Sequence Edits to a Minibinder Against Bacteroidales Nitroreductase

The target was a nitroreductase from Bacteroidales; the chain modelled may be one domain of it.

Target sequence: MNYEVIKSRHSVRSYTNQPLPTEIRHVLTALIDECNSNSGLHMQLVCDEPKAFGSSLLARYGKFSNVCNYICMIGKKCSQTEELLGYYGEKLVLKAQESGLNTCWVGMSFRKGKIPADIRHDEKLYAVIAIGYGATQGVAHKIKTAKQICPEIDSAPEWFRRGVEYALLAPTAVNQQKFRFKWSGENRVEVNSSWGFFSKMDLGIARLHFELGAYPIKVEWVQDAN

Starting binder sequence: MADEDDDDDETLDDILEDIAFIAEVMQDMEEQFIEEMQKKSDKLTPEEREEAEQDFEQRAKQNMKLMREILKELERLEKRRRRRRRRRR

Modelled complex:
């Protein structure tokens, strides 16, 4: 994944009327199927559906306009699902960005009852990713420093520092960036998060970004005292 | 806005679903906060605990503001539906 693609990705809330081209729908669907097969998730692309966001006050509160395509973040009701959705959903976000599309993670600014997705009885819709051709390309937001999310960054190897740099480019709910990284020797990395709105999903997103920055090192994710 | 006439015909049920959804979000947020604070209870300094509580309170206030806006929109919708029914005589 090209660094400039990742750096250029910003949350976009206003879209044009241009539909997703057939080739891009196929590329996204193929990647969704691959991600679902590898994770057990049930993510689904919805195209040309204007009512989930529409002119509802939820969409207006989130300042969304003309969202007609989105990826539904669906999976089983269990403790690991949000983090997995963050990890694999961000692969879709970065693929969309590489393909010239814009995106935004959306936690609550949509009308759930209007979404025509297959949600099984043991599943939940955790979020959607709005997707399309943006009316703007978005703007960078203030980010924390590497030192703020990893106090011992200066003693860490270069691949780890690159991983942190990439994680700082990750989208987070309300731009909160509550993840914290720790290098645990060799290729071992620990990431944790303080409490925050959607912080489990932010954690999954940050893991993907970190892995992209750490390449070609294969990160071994570890947990404290486990 | 592909279906503009349906946007004007929003039902009371649509707004009530929005209210129920936001209430669910607020409840899930509170449950997650309580779980996190309990899990880390002996690992947090008093300052860290206070900061987490302030962040939670600030977010809860924002969610309550959204709920109040939904309730105001419900009132506007009911007024519009009454006026439209009167004009269809």
């Amino acid at each position: 994944m090209n660094y400039e693609v990742i750096k250029s990705r910003h949350s976009v809330r206003s879209y044009t009327n241009q539909p997703l081209p057939t080739e891009i729908r196929h590329v996204l669907t193929a990647l969704i199927d691959e991600c679902n097969s590898n994770s057990g998730l049930h993510m689904q692309l919805v195209c040309d559906e204007p009512k989930a966001f529409g002119s509802s006050l939820l969409a207006r509160y989130g300042k969304f306009s003309n969202v007609c395509n989105y990826i539904c973040m669906i999976g089983k009701k269990c403790s690991q699902t949000e983090e997995l959705l963050g990890y694999y959903g961000e692969k879709l976000v970065l693929k969309a960005q590489e393909s010239g599309l814009n995106t935004c993670w959306v936690g609550m600014s949509f009308r759930k009852g209007k979404i025509p997705a297959d949600i099984r009885h043991d599943e939940k819709l955790y979020a959607v990713i709005a997707i399309g051709y943006g009316a703007t390309q978005g703007v960078a937001h203030k980010i924390k420093t590497a030192k703020q999310i990893c106090p011992e960054i200066d003693s860490a190897p270069e691949w780890f520092r690159r991983g942190v740099e990439y994680a700082l480019l990750a989208p987070t709910a309300v731009n909160q960036q509550k993840f914290r990284f720790k290098w645990s020797g060799e290729n071992r990395v620990e990431v944790n998060s303080s409490w925050g709105f959607f912080s489990k999903m932010d954690l999954g997103i940050a893991r993907l970004h970190f892995e992209l920055g750490a390449y070609p090192i294969k990160v071994e994710w570890v947990q404290d005292a486990n | 806005m592909a279906d503009e006439d349906d946007d004007d015909d929003e039902t009371l049920d649509d707004i009530l679903e929005d209210i129920a959804f936001i209430a669910e979000v607020m409840q899930d947020m509170e449950e997650q906060f309580i779980e996190e604070m309990q899990k880390k209870s002996d690992k947090l300094t008093p300052e860290e605990r206070e900061e987490a509580e302030q962040d939670f309170e600030q977010r809860a206030k924002q969610n309550m503001k959204l709920m109040r806006e939904i309730l105001k929109e419900l009132e506007r919708l009911e007024k519009r539906r009454r006026r439209r029914r009167r004009r269809r005589r």

Every structure, contact and effect on binding described here came from a structure prediction model, not from a laboratory test.

1. The first round joined two edits on the binder's second helix, D55->S + E69->M. D55 formed a salt bridge with the target's K178, while E69 only grazed the target's L57. It was D55->S + E69->M that was being evaluated, and the resulting binder was predicted to be plainly tighter than the starting design. It became the working design. S55 hydrogen-bonded to K178 and rested against the target's W195, and M69 packed against the target's Y61. Methionine, being uncharged, probably suited that aromatic ring better than glutamate, though the two edits were not separated.

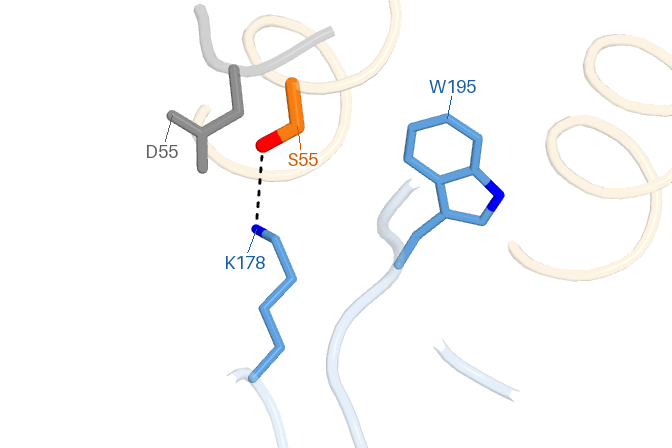
Close-up of D55->S with the old side chain in gray, the new one in orange, and the target's K178 and W195 in blue. Throughout, dashed lines are the polar contacts of just the one model drawn; the text counts only contacts that most of the models share.

2. The next round paired D14->N on helix 1 with R59->Q on helix 2. D14 lay against the target's R111 and formed salt bridges with R111 and K114; R59 lay against the target's F197. Mutant: D14->N + R59->Q; predicted classification: affinity-neutral. The working design was kept. N14 stayed against R111, with a hydrogen bond from its own backbone, but both salt bridges were gone. Q59 still met F197. Elsewhere, binder Q32 gained a hydrogen bond to the target's W195, while K40, K65 and L66 each lost a contact. The new contacts may have offset the lost charge pairs.

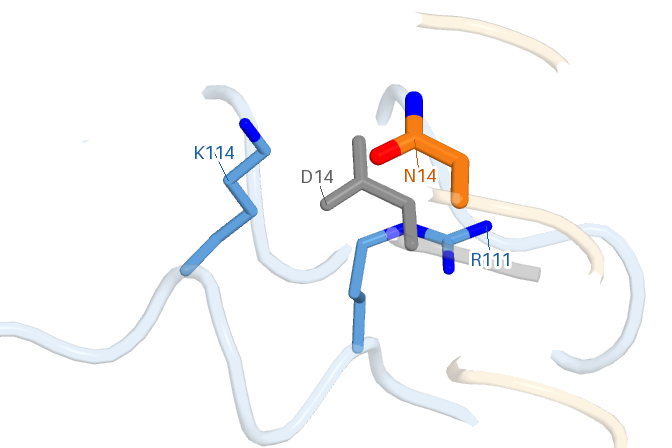
Close-up of D14->N with the target's R111 and K114.

3. A single edit followed on helix 1, D18->E, at a residue that formed a salt bridge with the target's R111. D18->E vs. the working design (predicted binding): a tie. The edit was not carried forward. E18 gave up that salt bridge, hydrogen-bonded to the target's S56 and to the backbone of its L57 and L58, and still lay against R111. Binder E17 picked up a salt bridge with R111, while D14 and E24 lost theirs with the target's K114 and K112. The longer acidic side chain appears to have exchanged some charge pairs for hydrogen bonds.

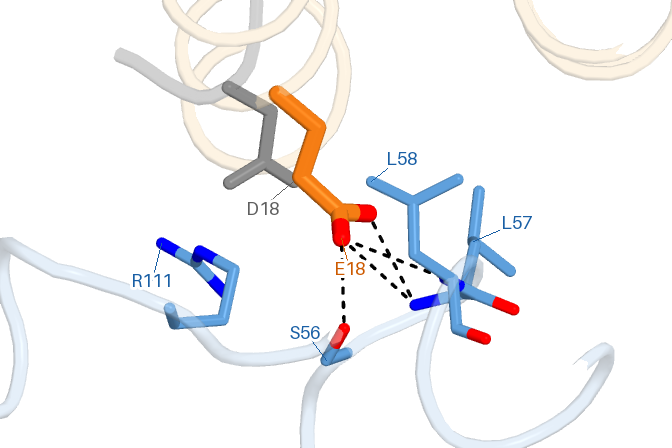
Close-up of D18->E with the target's S56, L57, L58 and R111.

4. This round combined I15->F on helix 1 with F56->M on helix 2. I15 merely brushed the target's R111, whereas F56 packed against its W195. It was I15->F + F56->M that was being evaluated, and the binder was predicted to be looser than the working design, which therefore stood. F15 reached the target's L57, but M56 held no lasting contact, and the whole binder shifted. E24 lost its salt bridge with the target's K112, and V25 its contact with F197. Losing an aromatic ring beside W195 may have contributed, but the edits were not tested apart.

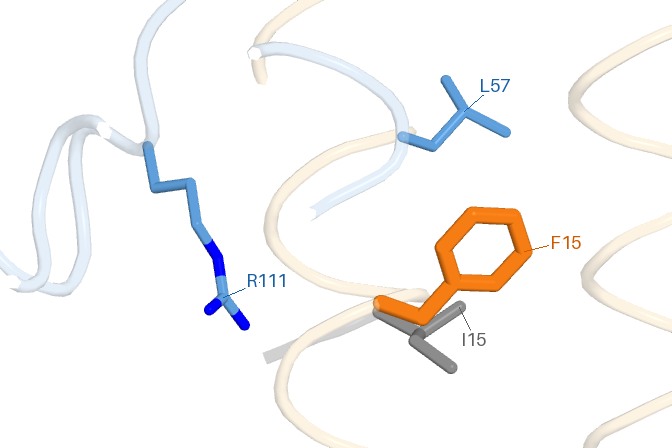
Close-up of I15->F with the target's L57 and R111.

5. E17->R reversed the charge at a helix 1 position that only skimmed the target's G113. Mutant: E17->R; predicted classification: affinity-neutral. The working design did not change. R17 touched G113 as lightly as glutamate had, and the one gain was elsewhere, where binder N63 came to rest against the target's M108. With so little contact before or after, the side chain probably had little direct role in holding the target.

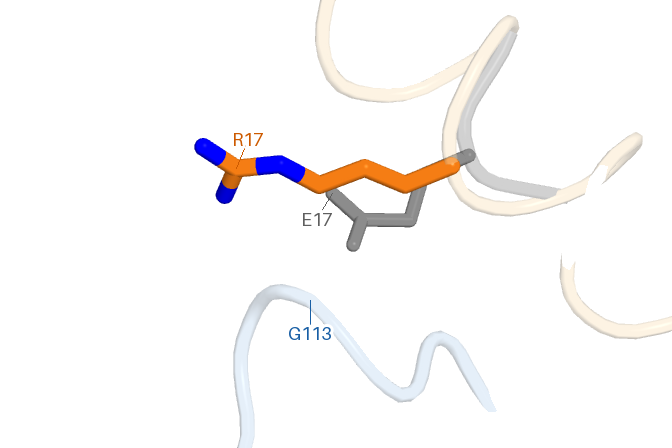
Close-up of E17->R with the target's G113.

6. Four edits came together here: D14->F + E24->R on helix 1 and M69->H + I70->V on helix 2. D14 paired with the target's R111 and K114, and E24 with its K112; M69 packed against Y61 and I70 against L58. D14->F + E24->R + M69->H + I70->V vs. the working design (predicted binding): a large advantage to the working design, which was retained. The model found no trustworthy placement for the variant, so no new contacts can be read. Removing one acid and reversing another beside a basic part of the target may have hurt, but no single edit can be blamed.

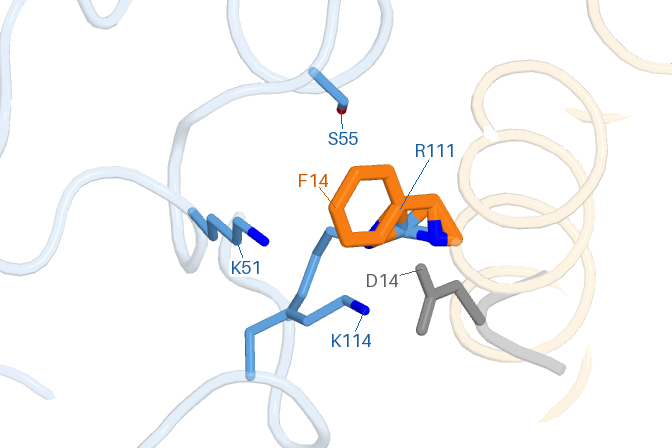
Close-up of D14->F with the target's K51, S55, R111 and K114.

7. Another set of four was E10->R + F21->L + F33->M on helix 1 and E51->K on helix 2. E10 formed a salt bridge with the target's K114, F21 packed against F110 and K112, F33 lay on W195, and E51 lightly touched K178 and S194. The binder carrying all four was evaluated and predicted to be far looser than the working design, which stayed in place. Its position on the target could not be modelled reliably. Two acids had become bases close to target lysines, so repulsion is a plausible cause, though the aromatic losses cannot be excluded.

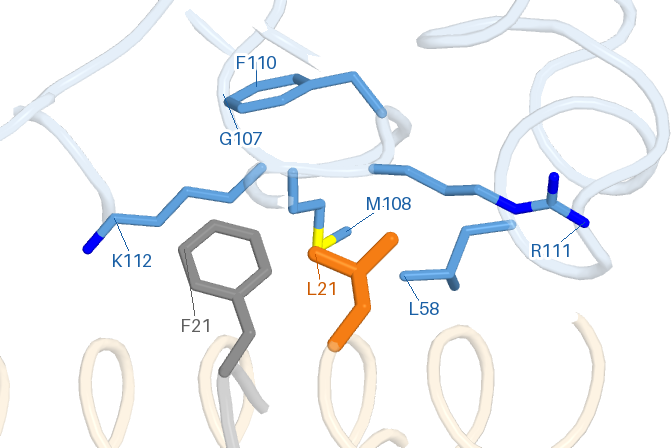
Close-up of F21->L with the target's L58, G107, M108, F110, R111 and K112.

8. Position 17 was revisited with E17->G, again replacing a glutamate that just grazed the target's G113. Mutant: E17->G; predicted classification: affinity-enhancing, by a plain margin. This variant became the working design. G17 made no lasting contact, and no other contact was seen to change, so the contacts do not explain the gain. Loss of the negative charge is not a sufficient explanation either, because E17->R had also removed it and only tied.

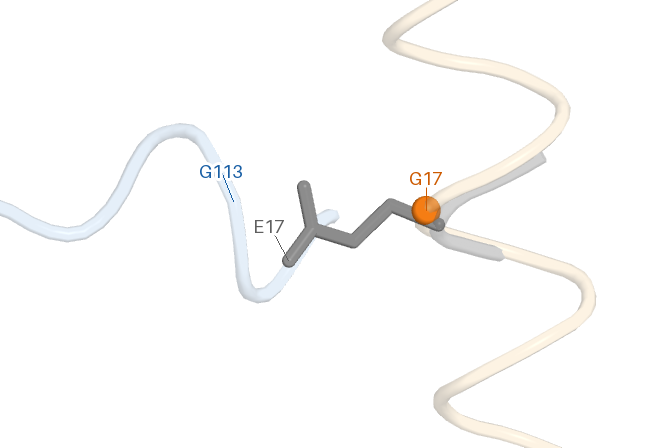
Close-up of E17->G with the target's G113.

9. The next variant carried D18->S + I22->G + K43->Y on helix 1 and F56->L on helix 2. D18 formed a salt bridge with the target's R111, I22 packed against L58 and M108, K43 against N226, and F56 against W195. D18->S + I22->G + K43->Y + F56->L vs. the working design (predicted binding): a large advantage to the working design, which remained. No dependable pose emerged. Glycine at 22 removes a nonpolar side chain from a nonpolar part of the target, a likely contributor, but the four effects were not separated.

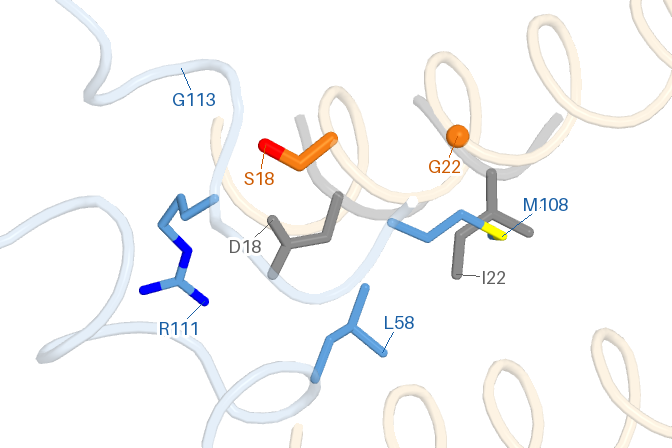
Close-up of I22->G and D18->S, with the variant laid onto the earlier design's pose, beside the target's L58, M108, R111 and G113.

10. Q32->S shortened a helix 1 side chain that lightly touched the target's E82, W195 and K200. It was Q32->S that was being evaluated, and the binder was predicted to be about as tight as the working design, which was left unchanged. S32 hydrogen-bonded to W195, and binder E51 gained a salt bridge with the target's K178. A small polar side chain seems to be acceptable in these partly charged surroundings.

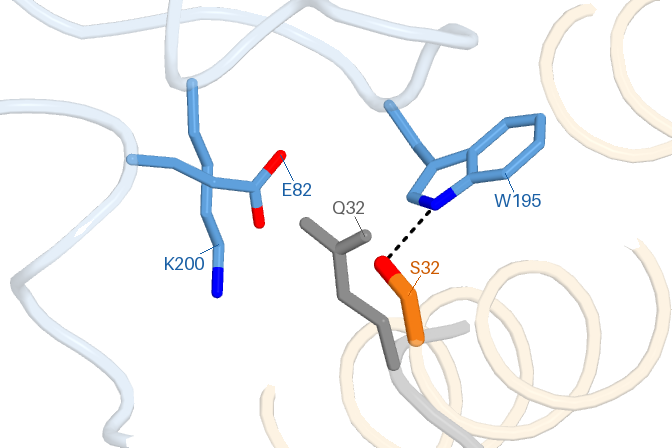
Close-up of Q32->S with the target's E82, W195 and K200.

11. The same glutamine, with the same light contacts to the target's E82, W195 and K200, was then replaced by an aromatic residue, Q32->F. Mutant: Q32->F; predicted classification: strongly affinity-reducing. The working design was kept. The model could no longer place the binder with confidence. As the only edit, Q32->F accounts for the loss; a large nonpolar ring probably fits poorly near the charged E82 and K200.

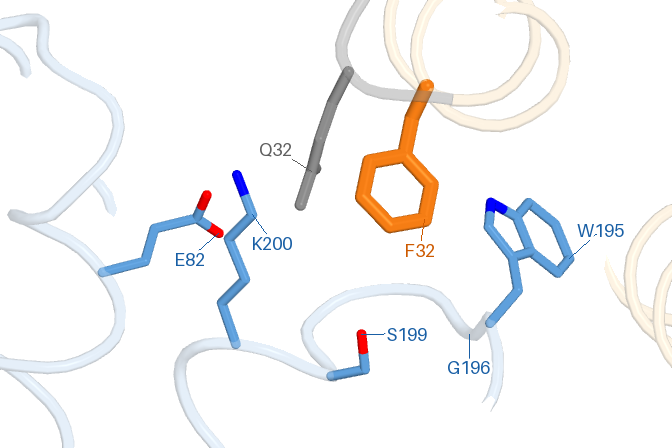
Close-up of Q32->F with the target's E82, W195, G196, S199 and K200.

12. D14->E + Q32->M changed two helix 1 positions. D14 lay against the target's R111 and paired with K114; Q32 had its light contacts with E82, W195 and K200. D14->E + Q32->M vs. the working design (predicted binding): a large advantage to the working design, which was not replaced. E14 formed a salt bridge with R111 but lost K114, and M32 made no lasting contact. F21 also lost the target's F110 and K112, and I22 lost M108. Methionine, like phenylalanine, is nonpolar and may suit position 32 badly, but D14->E could share the blame.

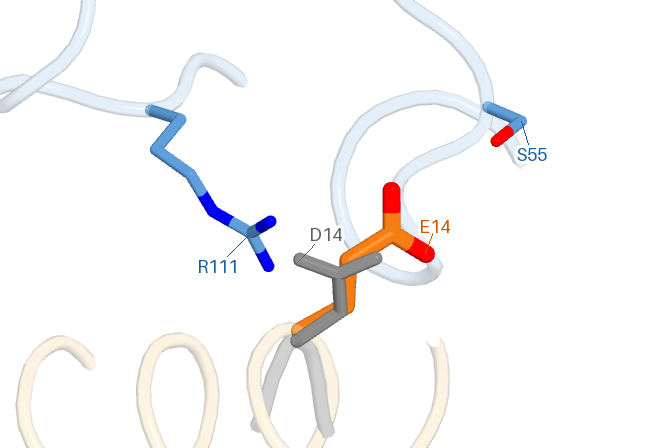
Close-up of D14->E, with the old binder laid onto the new pose, beside the target's S55 and R111.

13. K43->T altered a residue late in helix 1 that packed against the target's N226. It was K43->T that was being evaluated, and the binder was predicted to be about equal to the working design, which was retained. T43 still packed against N226. Since the contact survived without the lysine's positive charge, that charge was probably not essential here.

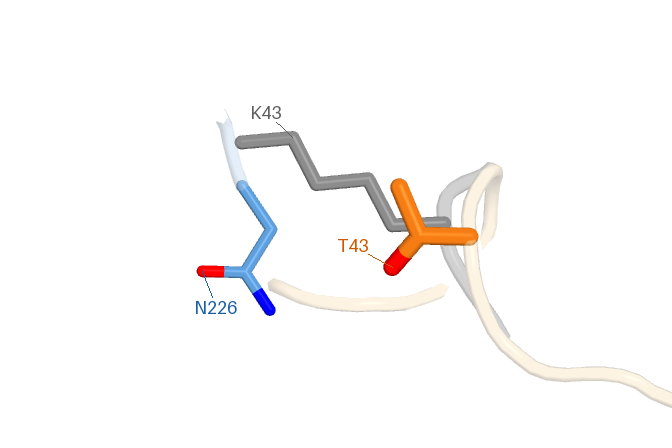
Close-up of K43->T with the target's N226.

14. L66->I made a small change on helix 2, where L66 packed against the target's L58, Y61 and M108. Mutant: L66->I; predicted classification: strongly affinity-reducing. The working design stood. I66 kept L58 and M108 but lost Y61; nearby, binder F21 lost M108 and I70 lost L58. Leucine and isoleucine are equally large and both nonpolar, so the difference in side-chain shape is the likelier cause.

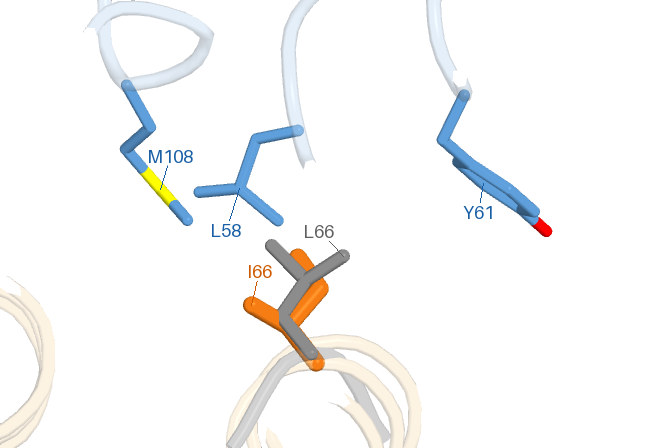
Close-up of L66->I with the target's L58, Y61 and M108.

15. D14->N + Q32->S joined two substitutions already seen in other settings. D14 lay against the target's R111 and paired with K114, while Q32 lightly touched E82, W195 and K200. D14->N + Q32->S vs. the working design (predicted binding): a large advantage to the working design, which was kept. No reliable pose was obtained. Q32->S alone had tied on this same background, so the loss lay with D14->N or with the combination. Asparagine has no charge to pair with K114, a possible reason.

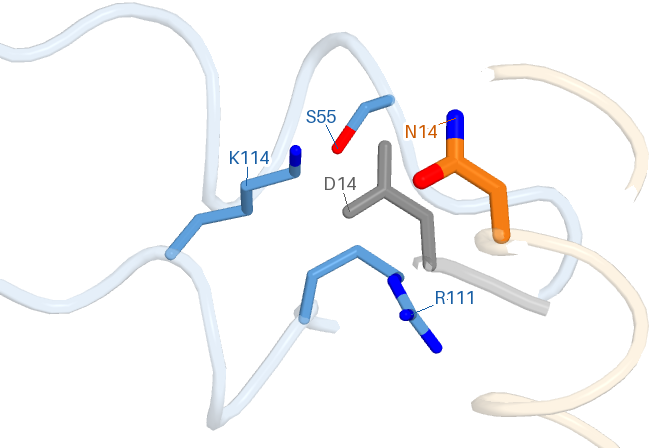
Close-up of D14->N with the target's S55, R111 and K114.

16. Four edits were made at once: D14->N + D18->E + K43->R on helix 1 and S55->A on helix 2. D14 met the target's R111 and K114, D18 paired with R111, K43 packed against N226, and S55 hydrogen-bonded to K178 and touched W195. The combined variant was evaluated and predicted to be far looser than the working design, which carried on. Its pose was not dependable. Alanine's side chain cannot form the hydrogen bond to K178, which may have added to the loss, but the edits remain entangled.

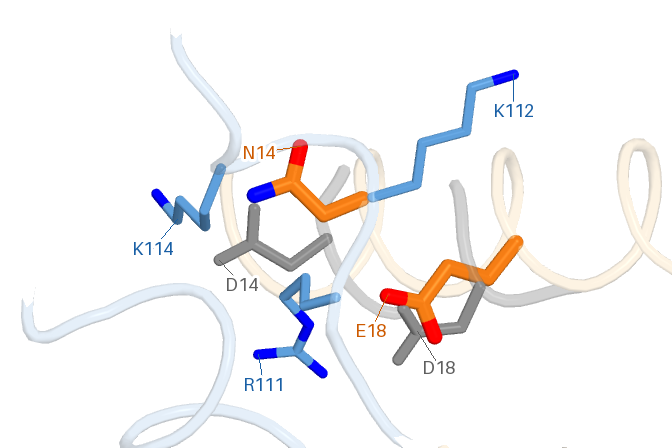
Close-up of D14->N and D18->E, with the variant laid onto the earlier design's pose, beside the target's R111, K112 and K114.

17. A52->L enlarged a small helix 2 residue that lightly touched the target's W195. Mutant: A52->L; predicted classification: strongly affinity-reducing. The working design was unchanged. L52 held no lasting contact with the target. Leucine is larger than alanine, and the space beside W195 was probably too tight for it.

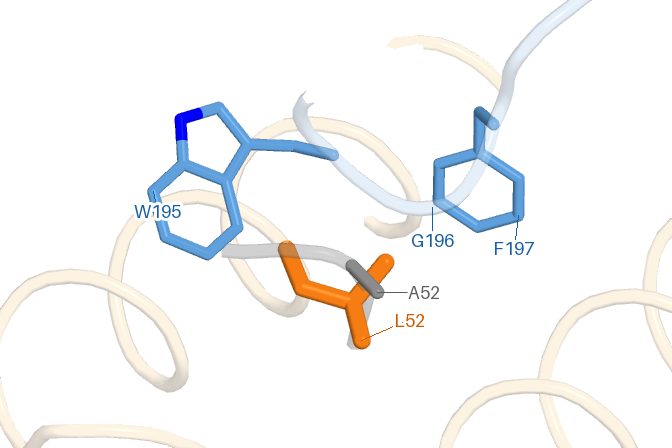
Close-up of A52->L with the target's W195, G196 and F197.

18. This round combined D6->R + F21->Q + E36->Y on helix 1 with Q62->H on helix 2. F21 packed against the target's M108, F110 and K112, and E36 against W195; Q62 grazed Y61, and D6 touched nothing steadily. D6->R + F21->Q + E36->Y + Q62->H vs. the working design (predicted binding): a plain advantage to the variant, which became the working design. Q21 packed against L58 and M108 and hydrogen-bonded to M108's backbone. Y36 packed against S194 and W195, while R6 and H62 made no lasting contact. Binder D13 gained a salt bridge with R111 as D18 lost its own. An aromatic residue facing W195 may have helped, but the credit cannot be divided.

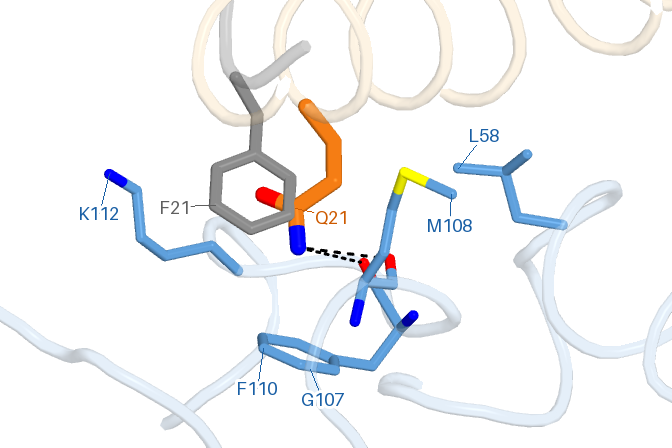
Close-up of F21->Q with the target's L58, G107, M108, F110 and K112.

The last variant was the best of the series, and was predicted to bind far more tightly than the starting design.

Final binder sequence: MADEDRDDDETLDDILGDIAQIAEVMQDMEEQFIEYMQKKSDKLTPEEREEAEQSFEQRAKHNMKLMRMILKELERLEKRRRRRRRRRR

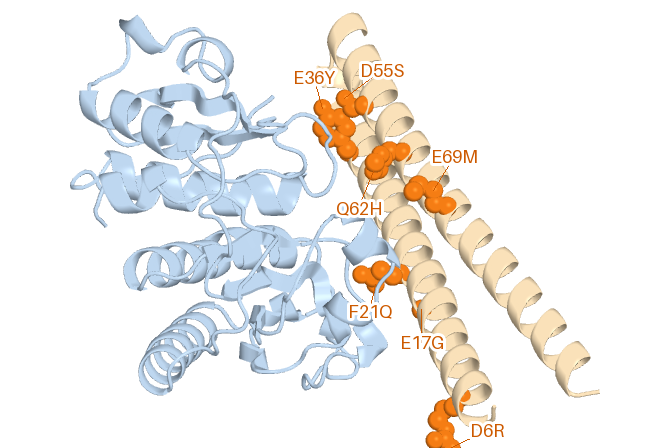
The whole final complex, with the target in pale blue, the binder in pale orange, and the side chains that differ from the start as orange spheres.

What the predictions favor is a binder that matches three kinds of surface on this target. The first is basic: R111, K112, K114, K124, K178 and K200 were met in the final model by acids at binder positions 13, 14, 24, 28, 35 and 51. Aspartate at 14 is the safer choice, since its replacements tied once and otherwise accompanied large losses, always alongside other edits. Position 18 can be aspartate or glutamate.

The second is nonpolar: L57, L58, Y61 and M108 favor nonpolar side chains at 22, 25, 66, 69 and 70. Leucine at 66 is the clearest case, as isoleucine alone was costly. Position 21 need not be aromatic, because glutamine there belonged to the best design.

The third is aromatic: W195 and F197 were met by M29, F33, Y36, F56 and R59. Phenylalanine at 56 looks worth keeping, though both replacements were tested only with other edits. Serine at 55 serves both K178 and W195. Position 52 should stay small, and 32 should stay polar, without a phenylalanine and probably without a methionine.

Position 43 tolerates threonine. Glycine is favored at 17, for reasons the contacts do not reveal.